A phenylalanine at the end of a short helix is the landmark of this site on a DUF5615 domain-containing protein from Bacteroidota. A second phenylalanine follows it, and nearby strands and loops supply aliphatic side chains and several arginines. The binder is a nanobody of 117 residues, numbered sequentially along its chain rather than by an antibody convention. Every structure and binding effect described here is computed, and none is measured.

Target sequence: MSPTTSDLHIIQEAAATGEVILTHDTDFGTLLSFFGTSKPSVILFRIDKINSSLFYKLLTDNWSLICRPLEDGALVIFEEDKFRIRELPILRQRK

Starting nanobody: EVQLVESGGGLVQTGGSLRLSCTASGSISSFSAMGWYRQVPGTQYELVAGIIRSGGTIYEDSVKGRFTISRDNAKNTLYLQMNSLKPEDTGMYYCAGLDKETFESSWGQGTQVTVSS

Backbone model:
């Protein structure tokens, strides 16, 4: 299943309303994800020279995997060739 | 795993002060953020104060103006200065750090703070 134009609009609206924070500032993303509640969710881009084309590609290519975590509360970190998901809030867990 | 060890807790009267220390077994520069959390047993952890590598800080509303978080990179230590203590500040205080590369958390064992009326 490929992403649709409406999926992109949903992501953009969530960012605009403050429901999901988009940032490439590692310190800002860290502060929000470490010290916040489970919301808002954060998408952190650790990629040099991100532009609007790359932004949309990362979201649409990975939407099926990140949609539910973002709805539930998560930090999603995009790197050059992978991404990571951390549940929010970040709390101690013993194995 | 980097180990964090808290100290400086104890029994103090309302209006008193304490300074908590948290020493890391590795460099605290490995953390993108560090903070203090507190818990009364049977409740959820409550963020008290946090600090990021660039120096930005955040405080819970109930401690603003009374508590100060700081760090000393040379001593590899995080501090929490607690002034004007109240009985509701009673709890176990934990130091925590967030790994800058993996975003995994490290936690200390806790130090007890008890504020008597």

The landmark is target Phe34. In the starting model, binder Ala33, Leu47, Ile52 and Ile58 gather around target Phe35, while Ala33, Tyr37 and Leu98 meet target Phe34. In CDR3, Phe103 rests against target Leu44, Leu75 and Ile77, and framework Trp107 lies along target Leu91 and Arg92. Each design below is made from the running best and compared with it. Edited residues always belong to the binder.

The first design changes Ser32 to Ala in CDR1, where the serine rests against target Thr30. Predicted affinity stays about the same, so the start remains the running best. Alanine only grazes Thr30, while binder Lys100 gains a backbone hydrogen bond to target Arg46 and binder Glu104 a salt bridge to target Arg86. The serine's contact seems dispensable in this setting.

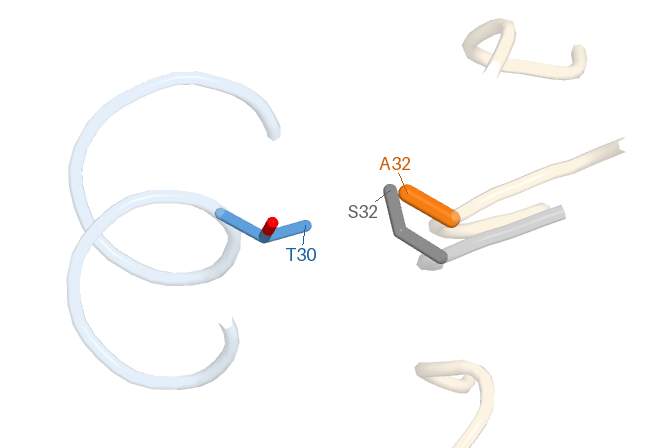
Ser32 to Ala beside target Thr30, with the old side chain gray, the new one orange and target residues blue. These views use one predicted model apiece and draw its polar contacts as dashes; the discussion ignores those that don't recur across predictions.

The next design combines Gly35 to Ser, Arg53 to Trp, Leu98 to Asn and Thr102 to Val. Gly35 skims both target phenylalanines, Arg53 skims target Asp27, Leu98 lies against target Phe34 and Ile90, and Thr102 makes a backbone hydrogen bond to target Arg86. The calculation strongly disfavors the set and yields no reliable complex. A polar amide between hydrophobic partners at position 98 is one plausible cost.

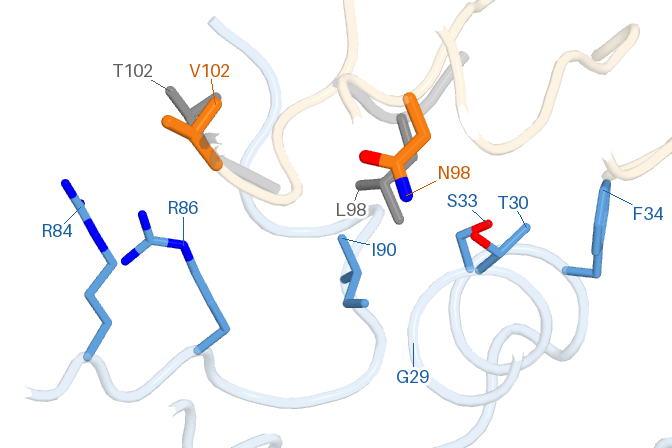
Leu98 to Asn and Thr102 to Val, with target Phe34, Arg84, Arg86 and Ile90.

Now take Gly50 to Met, Ile52 to Tyr, Ala96 to Phe and Ser105 to Tyr. Ile52 contacts target Leu31 and Phe35; the others lightly brush target Phe35, Phe34 and the Ile90 to Arg92 loop, respectively. Predicted affinity decreases sharply, and the binder cannot be placed with confidence. Every edit adds bulk, so crowding is a reasonable guess.

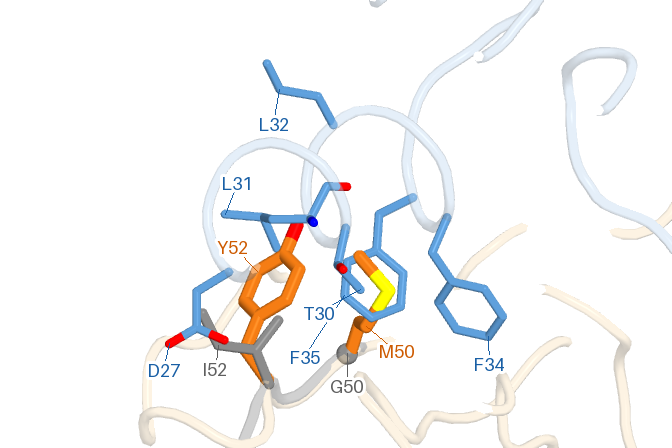
Ile52 to Tyr and Gly50 to Met, laid onto the earlier pose near target Leu31, Phe34 and Phe35.

Ser32 to Ile revisits the serine beside target Thr30. The calculation is essentially indifferent. Isoleucine reaches target Thr26 as well, and the Lys100 and Glu104 bonds seen with alanine reappear, but binder Glu101 loses its salt bridge to target Arg46. Extra hydrophobic surface here apparently buys little.

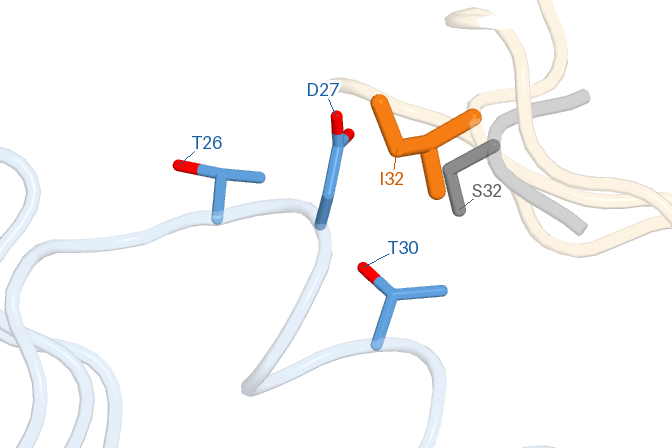
Ser32 to Ile, with target Thr26, Asp27 and Thr30.

Met34 to Arg alters a CDR1 residue that has only glancing contact with target Phe34 and Phe35. Predicted affinity increases, and this design becomes the running best. The arginine is no more engaged than the methionine was. Elsewhere, binder Tyr45 and Tyr94 meet target Arg92 and Phe103 reaches target Ile90, while Ser32 loses its packing against target Thr30, though it hydrogen bonds there. The effect is probably indirect, perhaps a shift in how the nanobody sits.

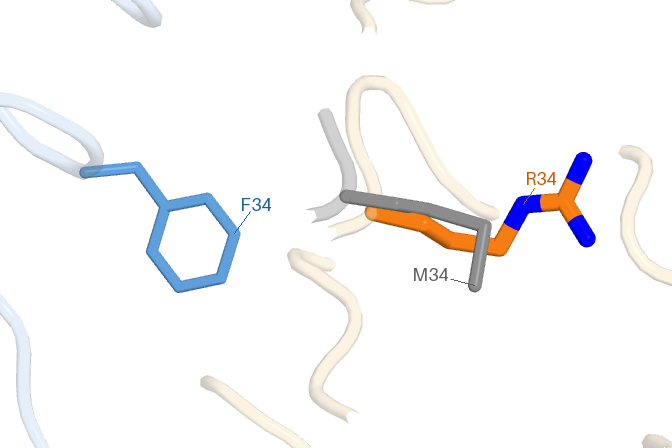
Met34 to Arg, with target Phe34.

With Arg34 in place, consider Ser32 to Ile, Ile51 to Ala, Phe103 to Gln and Glu104 to Gly. Ser32 bonds to target Thr30, Ile51 grazes target Phe35, Phe103 covers the target's aliphatic patch, and Glu104 pairs with target Arg86. Together the edits are expected to hurt badly, and no dependable pose emerges. Giving up both an aromatic contact and a salt bridge could account for this.

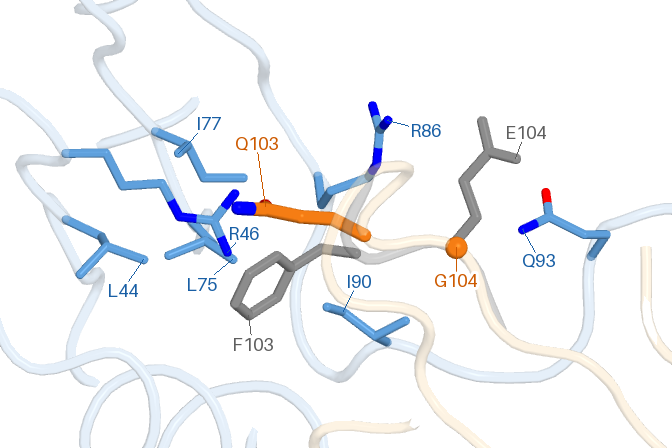
Phe103 to Gln and Glu104 to Gly, laid onto the earlier pose near target Leu44, Leu75, Ile77 and Arg86.

Another design brings Ala33 to Gly, Ile58 to Arg, Lys100 to Arg and Thr102 to Ile. Ala33 touches both target phenylalanines and Ile58 touches target Phe35, while Lys100 and Thr102 make backbone hydrogen bonds to target Arg46 and Arg86. The calculation favors this combination, and all four edits are carried forward. Gly33 makes only faint contact, but Arg58 hydrogen bonds to the backbone of target Leu31 and Phe35. Both CDR3 backbone bonds survive, Ile102 adds contact with target Arg84, and binder Ser32 and Ile52 settle against target Thr30, with Ile52 also regaining Phe35. Arginine suits the exposed carbonyls at a helix end, although no single edit can be credited.

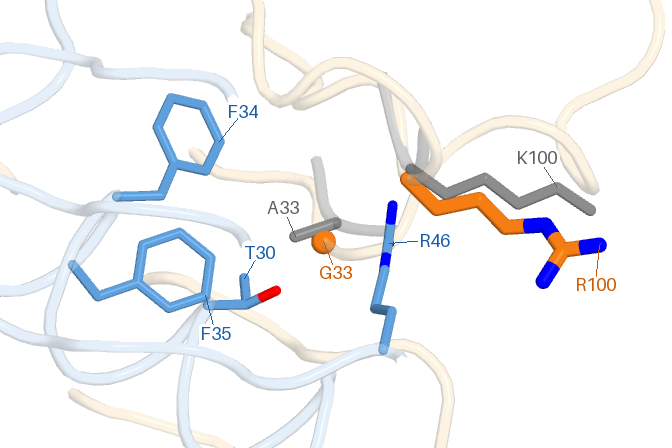
Ala33 to Gly and Lys100 to Arg, with target Thr30, Phe34, Phe35 and Arg46.

Leu98 to Met exchanges the CDR3 side chain lying against target Phe34 and Ile90. Predicted affinity falls steeply. Methionine keeps both partners and adds target Thr30, yet binder Phe103 loses target Thr26 and Ile90. Similar hydrophobicity is evidently not enough, and leucine's shape may help seat the rest of the loop.

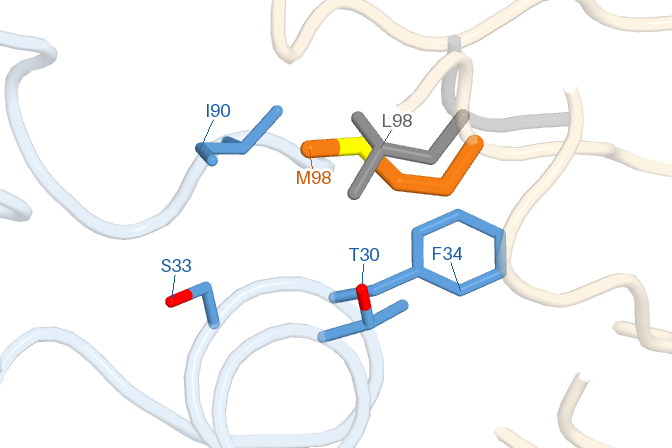
Leu98 to Met, with target Thr30, Ser33, Phe34 and Ile90.

Next come Arg34 to Gln, Gly97 to Leu, Glu101 to Arg and Glu104 to Lys. The first two positions only brush target Phe34, with Arg34 also near Phe35, and the glutamates form salt bridges with target Arg46 and Arg86. This design is heavily disfavored by the calculation and has no trustworthy pose. Two charge reversals facing arginines would be expected to turn attraction into repulsion.

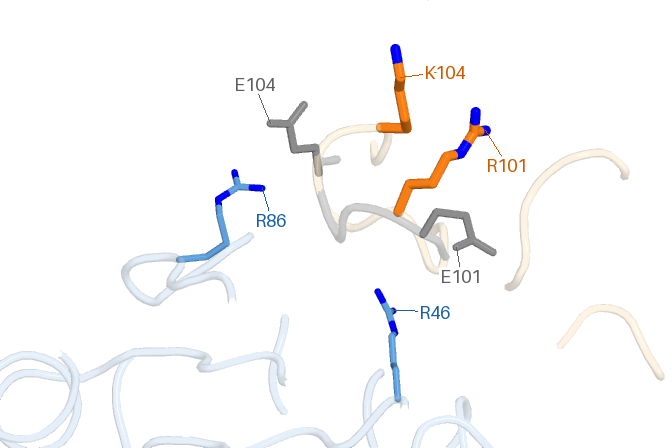
Glu101 to Arg and Glu104 to Lys, with target Arg46 and Arg86.

Arg58 to Val, Gly97 to Arg, Leu98 to Tyr and Ser105 to Glu are tried together. Arg58 bonds to the target's helix end, the other three border target Phe34, and Ser105 also hydrogen bonds to the backbone of target Leu91. A large decrease in predicted affinity follows, with the placement left uncertain. Valine cannot make the arginine's side-chain bonds, and the larger residues may crowd Phe34.

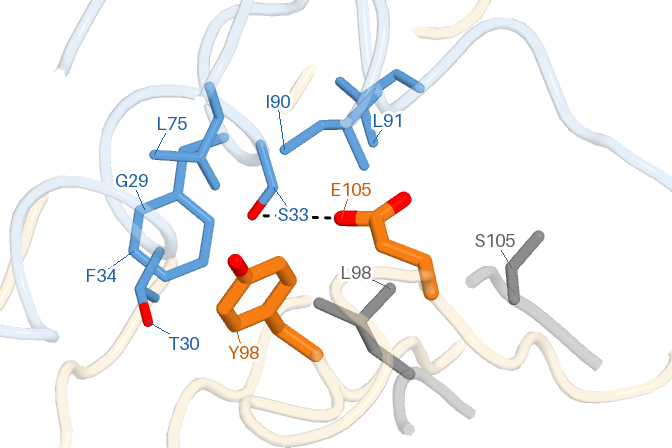
Ser105 to Glu and Leu98 to Tyr, with target Phe34, Ile90 and Leu91.

Leu98 to Phe puts a ring where leucine meets target Phe34 and Ile90. It is expected to hurt considerably. The ring holds those partners and reaches target Thr30, but the loop's contacts rearrange. Binder Arg100 gains target Thr26 and Phe103 gains target Arg46 and Arg84, whereas Ala96 leaves target Phe34, Ile102 leaves Arg84 and Glu101 loses its backbone bond to Arg46. As with methionine, a different shape seems to unsettle the neighbors.

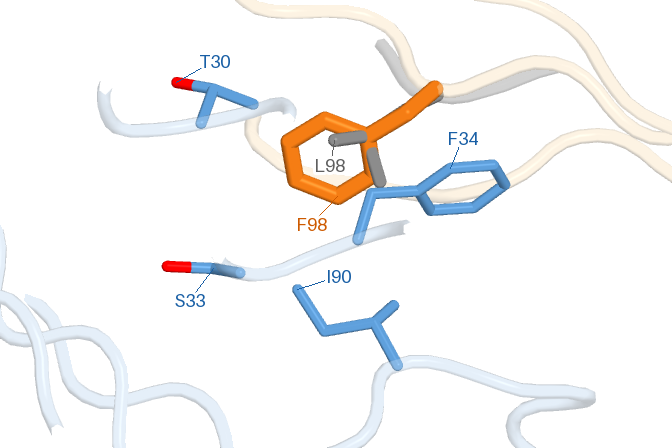
Leu98 to Phe, with target Thr30, Ser33, Phe34 and Ile90.

Three serines change in Ser32 to Arg, Ser54 to Glu and Ser105 to Thr. They hydrogen bond to target Thr30, Asp27 and the Leu91 backbone, respectively. The calculation disfavors the result by a wide margin and finds no convincing arrangement. Glutamate beside Asp27 would bring like charges together, which may contribute.

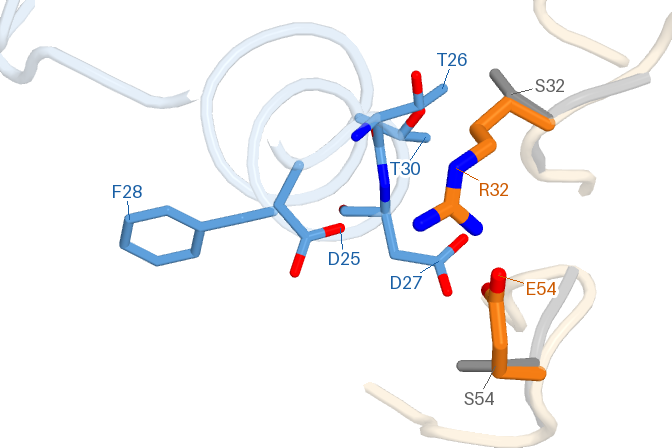
Ser32 to Arg and Ser54 to Glu, laid onto the earlier pose near target Thr26, Asp27 and Thr30.

The following design makes Ile52 to Thr, Ser54 to Tyr, Leu98 to Ile and Phe103 to Ala. Ile52 spans target Asp27, Thr30, Leu31 and Phe35, Ser54 bonds to Asp27, Leu98 adjoins target Phe34 and Ile90, and Phe103 covers the aliphatic patch. Predicted affinity drops greatly. Tyr54 keeps the bond and Ile98 keeps its partners while adding Thr30, but Thr52 retains only Leu31, and Ala103 only a backbone bond to target Arg86. Lost hydrophobic burial is the likeliest explanation.

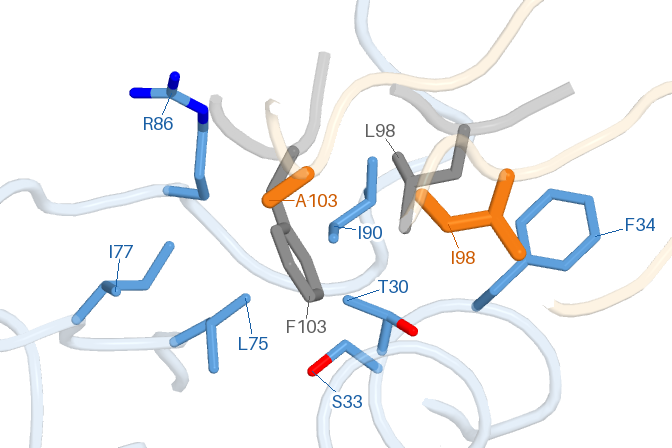
Phe103 to Ala and Leu98 to Ile, with target Phe34, Leu75, Ile77 and Ile90.

Ala96 to Val enlarges a residue that sits against target Phe34. This edit is expected to hurt, though less severely. Valine still touches the ring and binder Arg100 gains target Thr26, but binder Ser105 loses Phe34, Tyr94 loses target Arg92, and Glu101 comes close to the like charge of target Glu79. There seems to be little spare room at position 96.

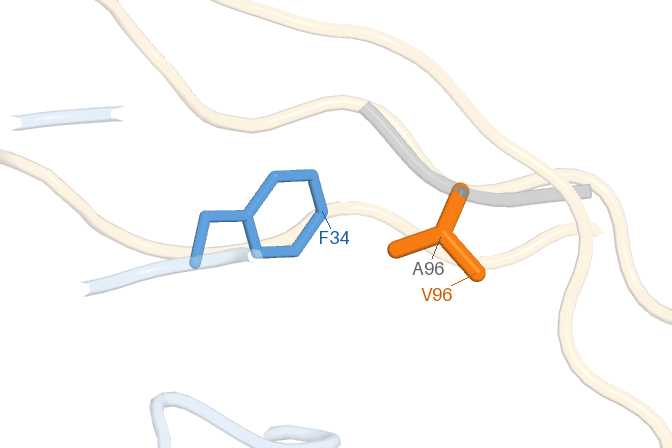
Ala96 to Val, with target Phe34.

Now consider Arg58 to Ser, Arg100 to Leu, Ile102 to Gln and Ser105 to Arg. The old residues hydrogen bond to the target's helix end, Arg46, Arg86 and Leu91, in that order. The set is strongly disfavored by the calculation, with no credible complex to inspect. Serine may be too short to replace Arg58, and arginine too large for position 105.

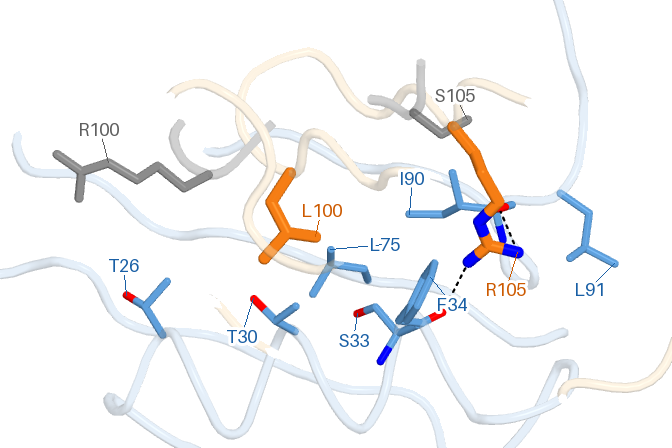
Ser105 to Arg and Arg100 to Leu, with target Thr26, Phe34, Ile90 and Leu91.

Gly35 to Val, Arg53 to Tyr, Gly97 to Tyr and Leu98 to Met make up another design. The first three lightly touch target Phe35, Asp27 and Phe34, respectively, while Leu98 contacts target Phe34 and Ile90. Predicted affinity decreases markedly, and the pose is unresolved. Met98 is already costly alone in the calculation, so the other edits cannot be judged.

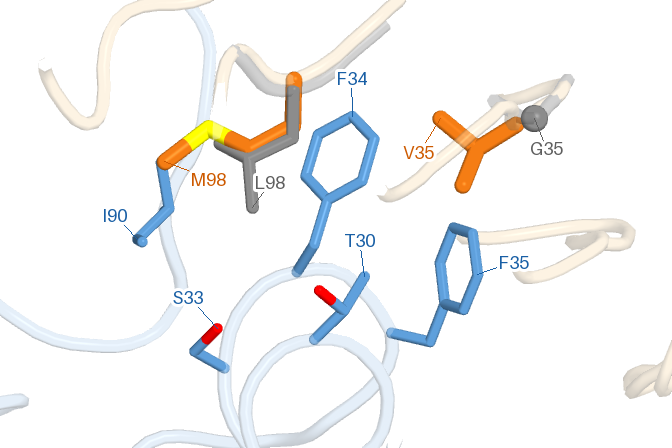
Leu98 to Met and Gly35 to Val, laid onto the earlier pose near target Phe34, Phe35 and Ile90.

Next are Ile52 to Leu, Arg53 to Tyr, Leu98 to Phe and Phe103 to Arg. Ile52 lies along the target helix, Arg53 grazes target Asp27, and Leu98 and Phe103 make the main hydrophobic contacts of CDR3. These edits are expected to hurt greatly, and the model offers no firm placement. Phe98 is disfavored on its own, and Arg103 would put a charge on an aliphatic patch flanked by arginines.

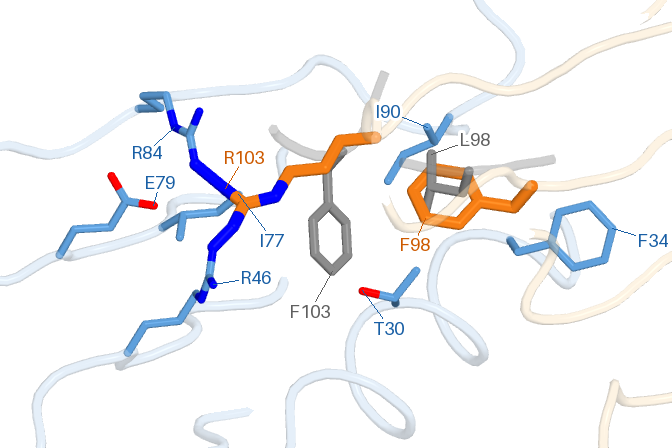
Phe103 to Arg and Leu98 to Phe, with target Phe34, Arg46, Ile77, Arg84 and Ile90.

Ser32 to Arg, Arg58 to Phe and Leu98 to Tyr replace residues that engage target Thr30, the helix-end backbone, and Phe34 with Ile90, respectively. The calculation comes down heavily against them, leaving the binding mode unclear. Phenylalanine cannot supply the hydrogen bonds of Arg58, and tyrosine may fit position 98 as poorly as the other ring does.

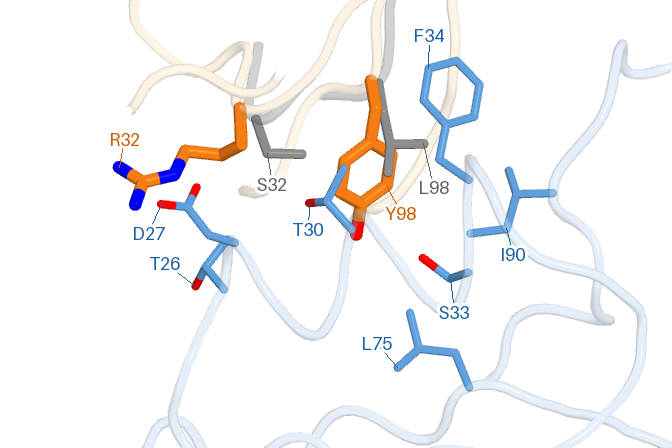
Leu98 to Tyr and Ser32 to Arg, laid onto the earlier pose near target Thr30, Phe34 and Ile90.

Ile52 to Leu, Arg53 to Ser and Gly56 to Thr all fall in CDR2. Ile52 contacts target Asp27, Thr30, Leu31 and Phe35, Arg53 skims Asp27, and Gly56 has no lasting partner. Predicted affinity increases, making this the running best. Leu52 keeps the isoleucine's partners except Leu31, Ser53 and Thr56 remain peripheral, and binder Leu98 gains target Thr30. These modest shifts do not explain the gain or single out an edit.

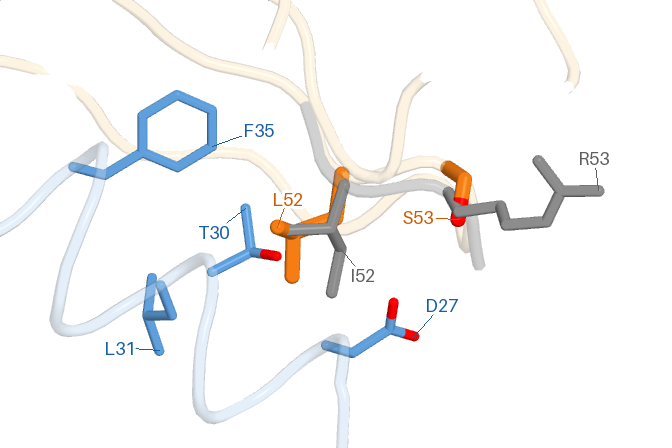
Ile52 to Leu and Arg53 to Ser, with target Asp27, Thr30, Leu31 and Phe35.

That design is the best overall, with predicted affinity far above the start, although its modelled interface is only moderately confident. It carries Ala33 to Gly, Met34 to Arg, Ile52 to Leu, Arg53 to Ser, Gly56 to Thr, Ile58 to Arg, Lys100 to Arg and Thr102 to Ile.

Final nanobody: EVQLVESGGGLVQTGGSLRLSCTASGSISSFSGRGWYRQVPGTQYELVAGILSSGTTRYEDSVKGRFTISRDNAKNTLYLQMNSLKPEDTGMYYCAGLDREIFESSWGQGTQVTVSS

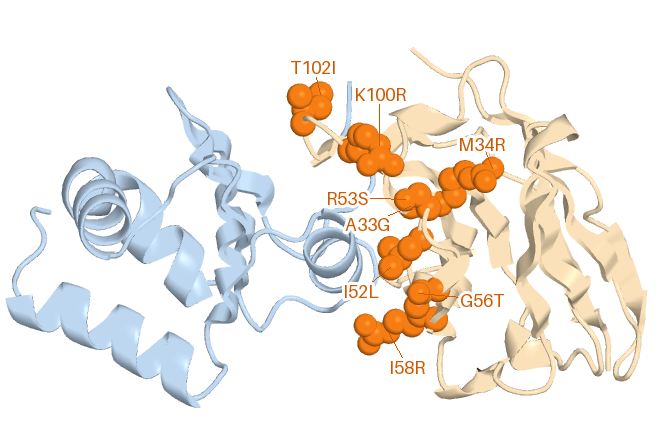
The whole final complex, with the target pale blue, the binder pale orange and side chains that differ from the start as orange spheres.

For this target, the predictions favor a close fit around its paired phenylalanines. Binder position 98 does best with leucine against target Phe34 and Ile90, and position 96 with alanine rather than valine. Around target Phe35, the best design uses aliphatic Leu47 and Leu52, with Arg58 bonding to the target backbone. Binder Arg34 is favored too, apparently indirectly.

The best model also keeps aromatic Phe103 on the target's aliphatic patch, acidic Glu104 by target Arg86, and CDR3 backbone bonds to target Arg46 and Arg86. Small polar Ser54 and Ser105 bond to target Asp27 and Leu91, while binder Tyr45, Tyr94 and Trp107 line target Arg92. Position 32 tolerates alanine or isoleucine in the starting design.

The clearest things to avoid are methionine or phenylalanine at binder position 98 and extra bulk at 96. On the weaker evidence of combined edits, the predictions also argue against a small or polar residue at 103, positive charges at 101 and 104, replacing Arg58, and enlarging the small residues that border the target's two phenylalanines.